The target was a DUF4920 domain-containing protein from the Bacteroidota/Chlorobiota group.

Target sequence: MRASLLFLILALPLLPACQPDSADPAPAVPADAPYDVFGAAITPDDAVPVQSVAAAPADYAGRTVKLEGTVTAVCQMSGCWLTLDAGDGTGVRIVMPRQDGDYVFTVPKDIAGRTVVVQGTLEETTLDAATQAHLARDAGAEADEADFEATPELQITADAVLVQRT

Starting minibinder sequence: QIIRILIKILKKLMRILKRLKRRLLMLKIALKQLQQQMRRQQQQSSSSQQQQQQRRRQQLKKRIKETMMKIKIVKIMIRIVKKMIKKAQ

A model of the two together, with the target as the first chain:
């Protein structure tokens, strides 16, 4: 039998010229990356991207979630909340837990742009105009409640926050 | 009947405008805090981290520009609908 050849059977009627870009979640934070720990001791393993939670909040509502994201804003008064980038300027708010009127822990005020891992309970809430103006002022903006209307917001009350070191 | 439909459209456009303005404010806050972080930590960051922060900054600037464009378009649509309501009265 001659192996010469070899018929080249070029039978690809489909060209993958227009495969959509992957919408895969951002990868979890590497396990060996150094973190500053706030709140409960958790590991960064198995965190889901915040974008996945924001895209399907009903799948996570009322549940404890562990998620990863990039910090967009932090409360400049005390580090009592932060927001994560969920795409297009939307966000998920991380609120530090209170006990007896005081925050159990807070985060550093200078972590905008850093990667964090957050574990906590997801809820959808409604922010009134006065609260939105207050939160914007806490973030360092000038804001008046006349600029806002009541709006839904995804919130996580944090059990823990891991802040990736630079 | 047409006026009722136009008023309903106007109310929806006004809500969209408020949401876009809120989004713009949040994006500007994010950009401001990121830029402050970049200035404070420029000497402590690796080249890879600086490049990543630059990409994030450019992404926020692009989102701000896109949001400002959407606001401009919605404001034009509101003006048109208000004129249509006046003409129908």
């Amino acid at each position: 039998m001659r192996a010469s050849l070899l018929f080249l059977i070029l039978a690809l009627p489909l060209l993958p010229a227009c495969q959509p870009d992957s919408a895969d979640p951002a990868p979890a934070v590497p396990a060996d990356a150094p973190y500053d720990v706030f709140g409960a001791a958790i590991t960064p393993d198995d965190a889901v991207p915040v974008q996945s939670v924001a895209a399907a909040p009903a799948d996570y509502a009322g549940r404890t979630v562990k998620l990863e994201g990039t910090v967009t804003a932090v409360c400049q008064m005390s580090g009592c909340w932060l927001t994560l980038d969920a795409g297009d300027g939307t966000g998920v708010r991380i609120v530090m837990p209170r006990q007896d009127g005081d925050y159990v822990f807070t985060v550093p005020k200078d972590i905008a742009g850093r990667t964090v891992v957050v574990q906590g309970t997801l809820e959808e809430t409604t922010l009134d105009a006065a609260t939105q103006a207050h939160l914007a002022r806490d973030a360092g903006a000038e804001a008046d409640e006349a600029d806002f209307e009541a709006t839904p917001e995804l919130q996580i009350t944090a059990d823990a926050v891991l802040v990736q070191r630079t | 009947q047409i006026i009722r439909i136009l008023i309903k459209i106007l109310k929806k456009l006004m809500r969209i405008l408020k949401r876009l303005k809120r989004r713009l404010l949040m994006l500007k806050i994010a950009l401001k805090q990121l830029q402050q972080q970049m200035r404070r930590q420029q000497q402590q960051s690796s080249s890879s981290q600086q490049q990543q922060q630059q990409r994030r900054r450019q992404q926020l600037k692009k989102r701000i520009k896109e949001t400002m464009m959407k606001i401009k378009i919605v404001k034009i649509m509101i003006r048109i609908v208000k004129k249509m309501i006046k003409k129908a009265q």

All structures and binding effects here were predicted by evaluating computer models of the interface, and none was measured.

## Mutant 1: L34N and R40K

The L34N/R40K mutant was predicted to lose affinity for the target. In the binder's first helix, Leu34 had grazed the target's Ala112 and Gly113, and Arg40 had just reached its Asp110. The mutant could not be placed reliably on the target. Those light contacts explained little, and the starting sequence remained the working design.

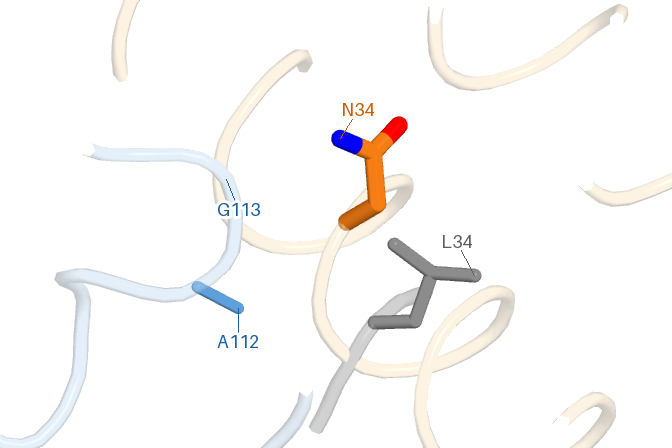
L34N near target Ala112 and Gly113, with the old side chain gray, the new one orange and target residues blue. Dashes in these pictures mark polar contacts in a single prediction; only those that persist from model to model count as bonds in the text.

## Mutant 2: R22L and R23V

With R22L and R23V, engagement with the target was predicted to be severely impaired, and both were dropped. Binder Arg22 had hydrogen-bonded to target Gln132, rested against Phe148 and Thr151, and formed a salt bridge with Glu153, though near the like-charged Arg93. Binder Arg23 had leaned on target Gly89. No dependable binding mode emerged. Leucine may have been too short to span the patch, or valine, a poor helix former, may have unsettled the helix.

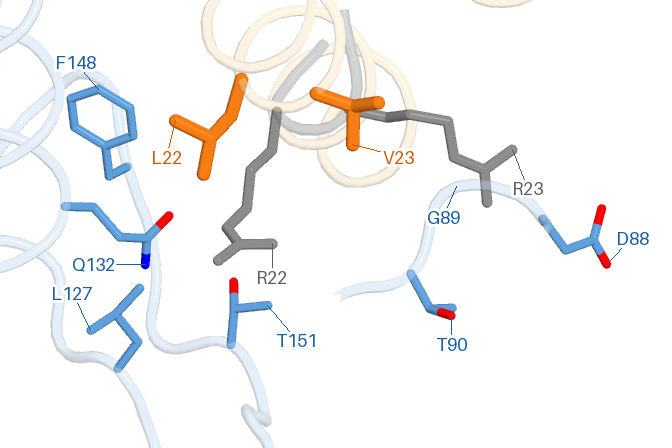
R22L and R23V with target Gly89, Gln132, Phe148 and Thr151.

## Mutant 3: R22F and K32R

Edited by R22F and K32R, the binder was expected to bind about as strongly as the working design, which was kept. Binder Phe22 gave up arginine's polar bonds but lay against target Leu127, Gln132 and Phe148, suggesting that a large ring could also serve here. At binder position 32, a hydrogen bond moved from the backbone of target Gly140 to that of Ala139. The binder shifted, bringing its Arg19 onto target Thr151, while its Ile29 left Ala136 and its Gln33 released Ala139.

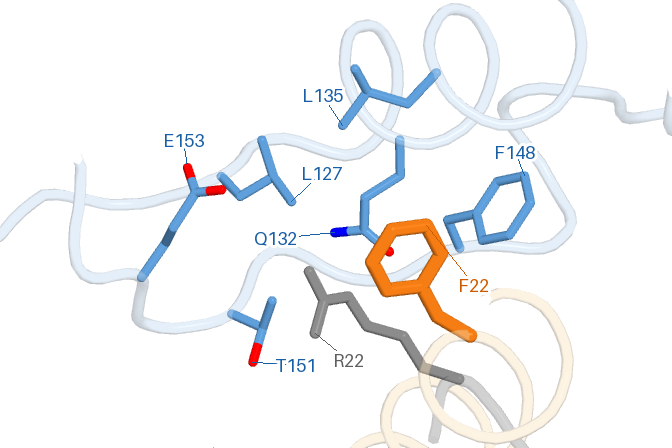
R22F with target Leu127, Gln132 and Phe148.

## Mutant 4: R23S and Q37E

The predicted interface for R23S with Q37E was about as good as the working design's, and neither was adopted. Binder Ser23 only skimmed target Gly89. Binder Gln37 had touched target Asp110 and hydrogen-bonded to its backbone. Glu37 instead formed a salt bridge with target Arg114 but brought negative charge close to Asp110, so attraction and repulsion may have cancelled.

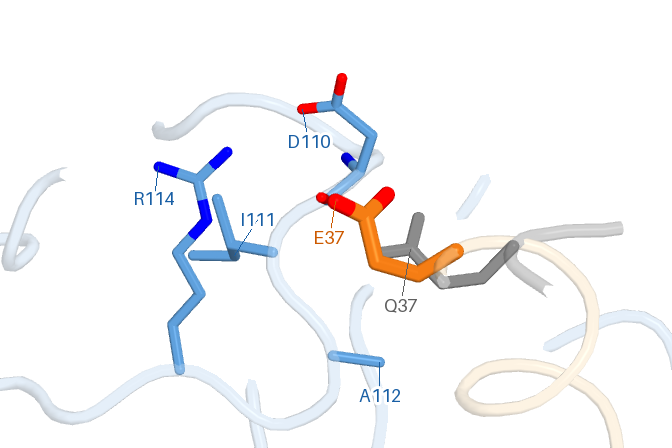
Q37E with target Asp110 and Arg114.

## Mutant 5: L25T

In the model, L25T seemed highly unfavorable to binding, and it was discarded. Binder Leu25, in the first helix, had nestled against target Phe148, and the mutant had no trustworthy placement. Threonine's hydroxyl was probably a poor match for this nonpolar patch of a phenyl ring and alanines.

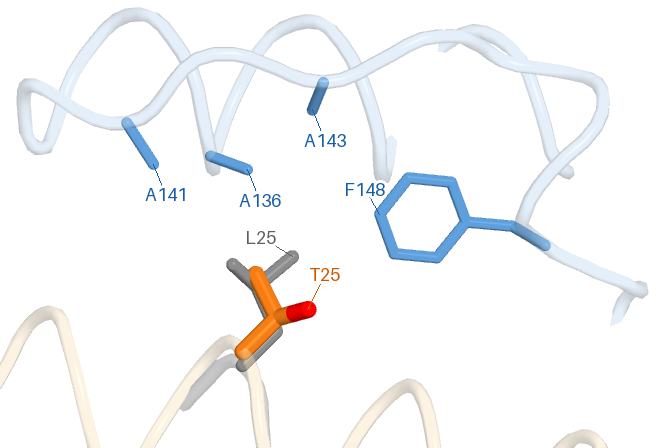
L25T laid onto the earlier design's pose, with target Ala136, Ala141, Ala143 and Phe148.

## Mutant 6: K18R and R56S

K18R and R56S yielded a binder predicted to grip the target far less firmly, and neither was kept. Binder Lys18 had lain against target Glu149. Arg56, on the binder's second helix, had covered target Thr70 and hydrogen-bonded to the Gly113 backbone. The new complex was too uncertain to interpret. Shrinking position 56 to serine plausibly left Thr70 uncovered, though K18R could have contributed.

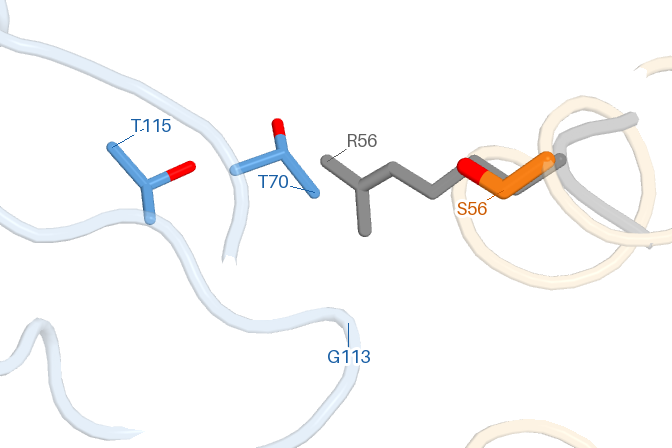
R56S laid onto the earlier design's pose, with target Thr70, Gly113 and Thr115.

## Mutant 7: R40Y and R63W

The R40Y/R63W mutant was predicted to lose much of its affinity and was set aside. Binder Arg40 had only brushed target Asp110, whereas Arg63, on the second helix, had formed a salt bridge with target Asp85. No convincing complex was found. Tryptophan could not replace that charge pair, which made R63W the likelier cause, although it was not tested alone.

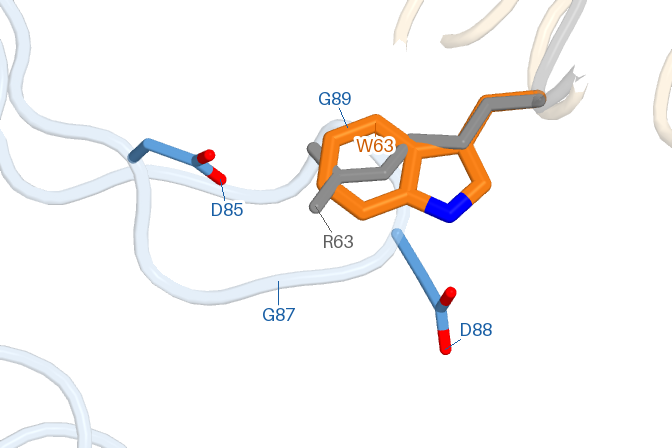
R63W laid onto the earlier design's pose, with target Asp85, Gly87, Asp88 and Gly89.

## Mutant 8: M26L and Q37N

When the binder took on M26L and Q37N, its predicted engagement was enhanced, and this became the working design. Binder Met26 had grazed target Ala136, while Leu26 made no lasting contact. Binder Asn37 preserved glutamine's contacts with target Asp110 and added a hydrogen bond to the Ala112 backbone, suggesting that the shorter amide suited this loop.

Elsewhere, binder Gln41 bonded to the target's Asp110 backbone and binder Lys18 reached Phe148. Binder Arg22 moved away from the repelling target Arg93 but lost its bridge to Glu153. The gain could not be assigned to either change alone.

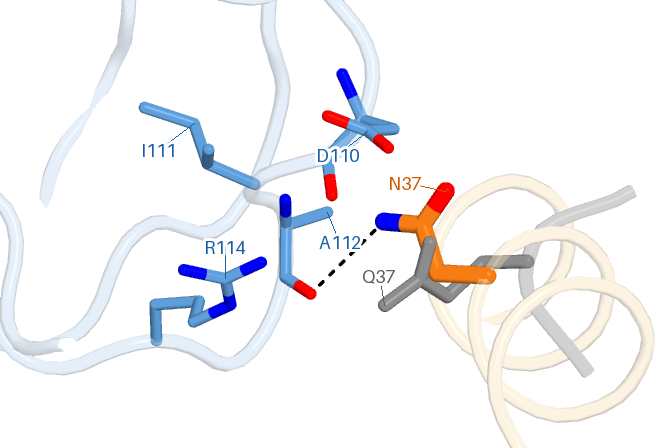
Q37N with target Asp110, Ile111, Ala112 and Arg114.

## Mutant 9: L13I and Q33N

Carrying L13I and Q33N, the binder was expected to bind much less strongly, so both were rejected. Binder Leu13 had scarcely met target Leu12. Binder Gln33 had sat against target Ala73 and Gln76 while hydrogen-bonding to the backbones of Val74 and Ala139. The mutant's position could not be established. Asparagine, one carbon shorter, may have been unable to bridge those separate stretches of the target.

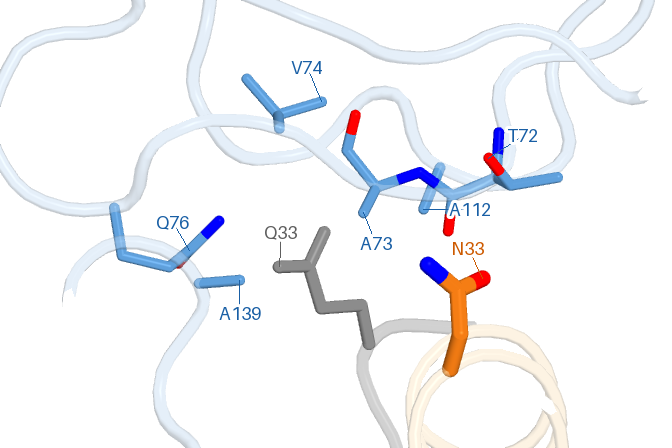
Q33N laid onto the earlier design's pose, with target Ala73, Val74, Gln76 and Ala139.

## Mutant 10: L25V and I73V

For L25V with I73V, the computed interface was roughly equal to the working design's, and neither change was retained. Binder position 73 had no regular target contact before or after. Binder Val25 touched target Phe148 more lightly than leucine had and grazed Ala136. Binder Lys18 left target Phe148, and binder Glu66 drew away from the like-charged target Asp21. Valine has nearly threonine's shape, so the comparison with L25T suggested that polarity mattered more than size here.

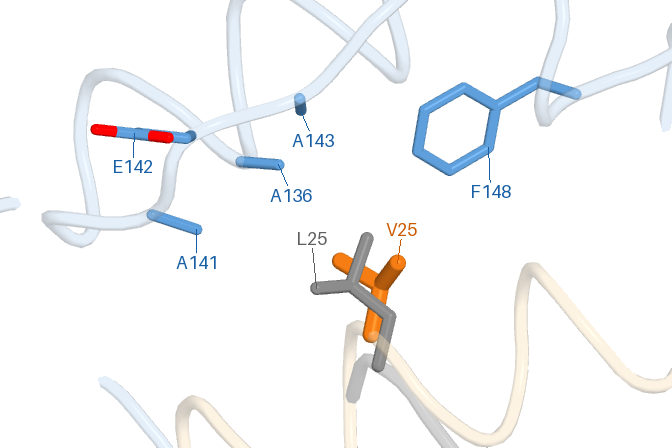
L25V with target Ala136 and Phe148.

## Mutant 11: R22E and R55K

Placed in the working design, R22E and R55K appeared strongly unfavorable to predicted binding and were dropped. Binder Glu22 still touched target Phe148 but exchanged the Gln132 hydrogen bond for one to the Glu149 backbone. Binder position 55 lost a faint contact with target Pro27, and binder Gln41 lost a hydrogen bond to target Asp110. Placing an acid near the target's Asp147, Glu149 and Glu153 was a plausible cause.

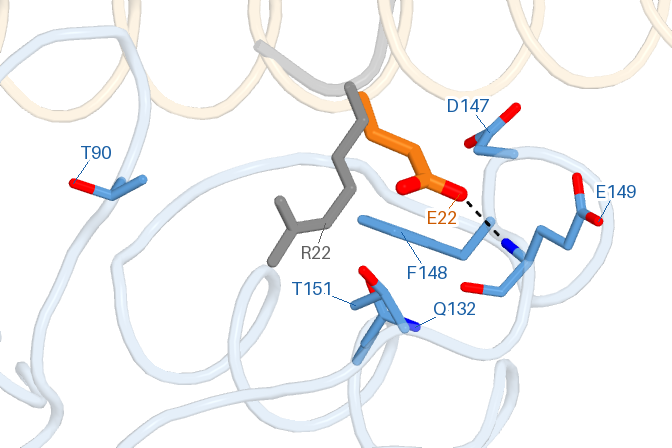
R22E with target Gln132, Asp147, Phe148 and Glu149.

## Mutant 12: L27N

L27N yielded a binder predicted to grip the target more firmly, and it became the working design. Neither leucine nor asparagine at this first-helix position made sustained contact with the target. The binder shifted, losing a hydrogen bond from its Gln59 to target Asp24 and separating its Glu66 from target Asp21. The effect was presumably indirect, and the contacts did not clearly account for it.

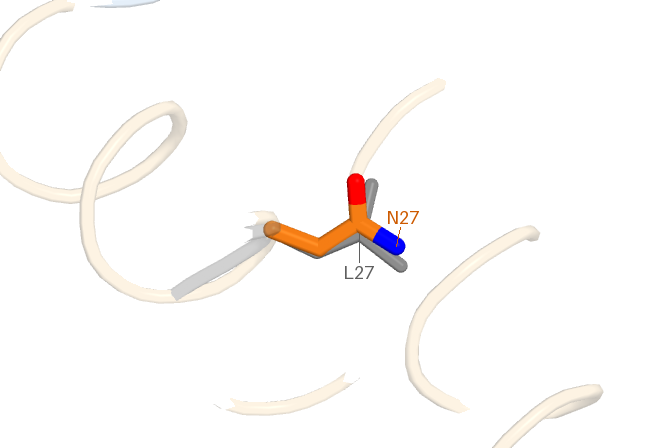
L27N, with no target residue close enough to be drawn.

## Mutant 13: I29L and N37K

The I29L/N37K mutant was predicted to suffer a large loss of affinity and was not kept. Binder Ile29 had fitted against target Ala136, Ala139 and Ala141, and binder Asn37 had held the backbones of target Asp110 and Ala112. The model settled on no reliable arrangement. Leucine's different branching may have fitted the alanines poorly, or lysine may have lost the amide's bonds while approaching the positive target Arg114.

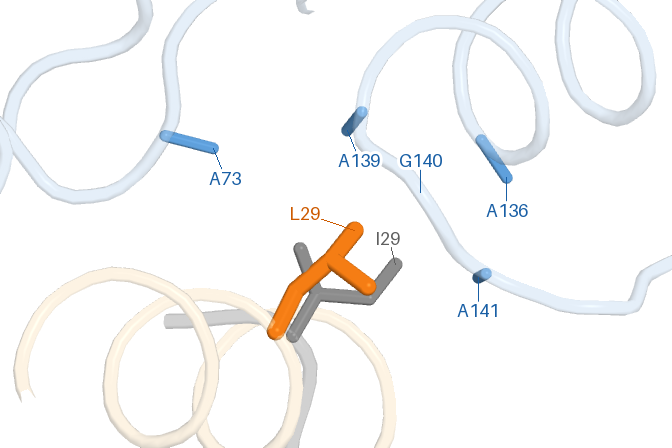
I29L with target Ala136, Ala139 and Ala141.

## Mutant 14: S48R and R56F

With S48R and R56F, modelled engagement was enhanced, and both entered the working design. On the binder's second helix, position 48 had no persistent target contact as either residue. Binder Arg56 had by then been lying against target Thr70 and forming a salt bridge with Asp85. Phe56 gave up that bridge and rested on Thr70 and Gly113. A flat ring probably suited the surface offered by threonine and glycine, though S48R's share was unknown.

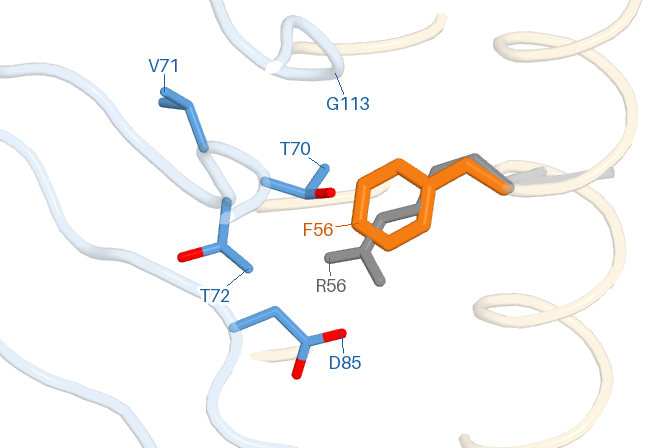
R56F with target Thr70, Asp85 and Gly113.

## Mutant 15: L26N and Q44K

Edited by L26N and Q44K, the binder was expected to bind about as strongly, and the working design stood. Unlike leucine, binder Asn26 touched target Gly89 and hydrogen-bonded to its backbone, while Lys44 lost glutamine's slight contact with target Thr166. Binder Arg23 reached target Thr90, and binder Arg22 traded target Gln132 and Phe148 for Thr151. The gains and losses apparently balanced.

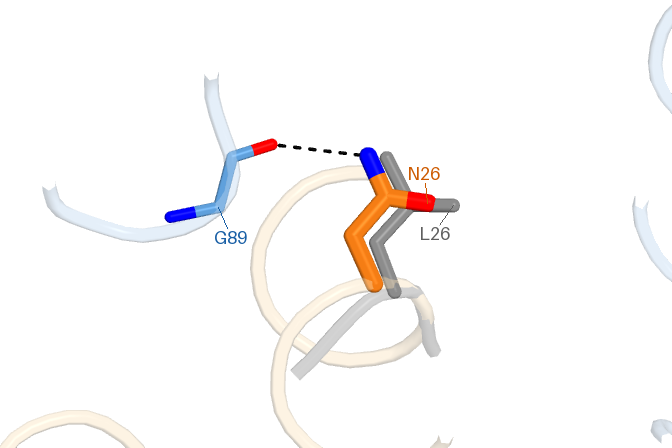
L26N with target Gly89.

## Mutant 16: A30D

The predicted interface for A30D was far worse than the working design's, and the change was discarded. Binder Ala30 had sat against Thr72 on a target strand, and the mutant could not be positioned with confidence. Aspartate was probably too large for this close approach, and its charge would have been costly to bury.

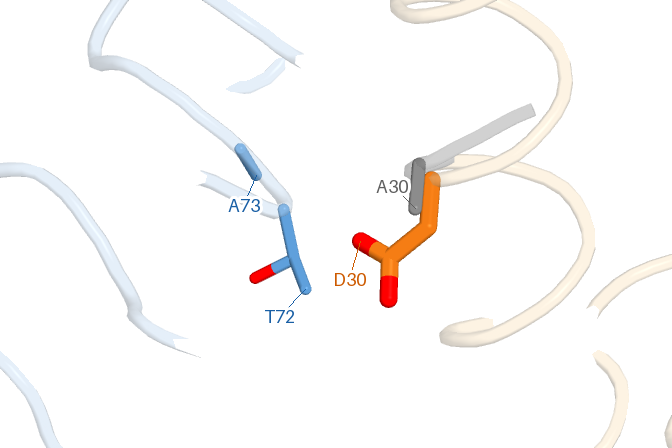
A30D with target Thr72 and Ala73.

## Mutant 17: R40K

R40K seemed inconsequential for predicted binding and was not adopted. Binder Lys40 brushed target Asp110 much as arginine had, with the same charge. This pointed to L34N as the likelier cause of the first mutant's loss, although the surrounding design had since changed.

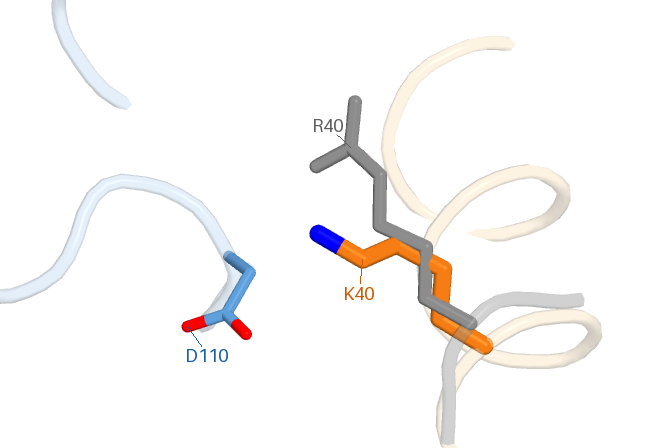
R40K with target Asp110.

## Final design and target preferences

The best design was mutant 14, carrying M26L, L27N, Q37N, S48R and R56F. It was predicted to bind far better than the starting sequence, through a confidently modelled interface.

Final sequence: QIIRILIKILKKLMRILKRLKRRLLLNKIALKQLQQNMRRQQQQSSSRQQQQQQRFRQQLKKRIKETMMKIKIVKIMIRIVKKMIKKAQ

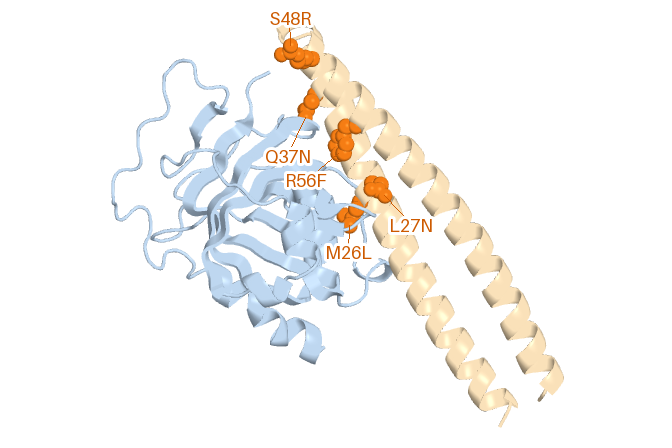
The final complex, with the target pale blue, the binder pale orange and side chains that differ from the start as orange spheres.

Along the binder's first helix, the predictions favored a large side chain at position 22, arginine or phenylalanine, beside target Gln132 and Phe148. They favored a nonpolar residue at 25 against Phe148, isoleucine at 29 against the target's alanines, and a small alanine at 30 against Thr72. Amides suited the target's exposed backbone: binder Gln33 for Val74 and Ala139, Asn37 for Asp110 and Ala112, and Gln41 for Asp110. Away from the target, asparagine was preferred to leucine at binder position 27.

On the second helix, the predictions favored a bulky residue at 56, with phenylalanine over target Thr70 and Gly113 in the best design, and arginine at 63 opposite target Asp85. Binder Gln49 and Gln52 added hydrogen bonds to the target's Arg165 backbone and Thr115, respectively.

The predictions most clearly disfavored polar threonine at binder position 25 and charged aspartate at 30. Paired changes gave less certain warnings against leucine or glutamate at 22, leucine at 29, asparagine at 33 or 34, lysine at 37, serine at 56 and tryptophan at 63.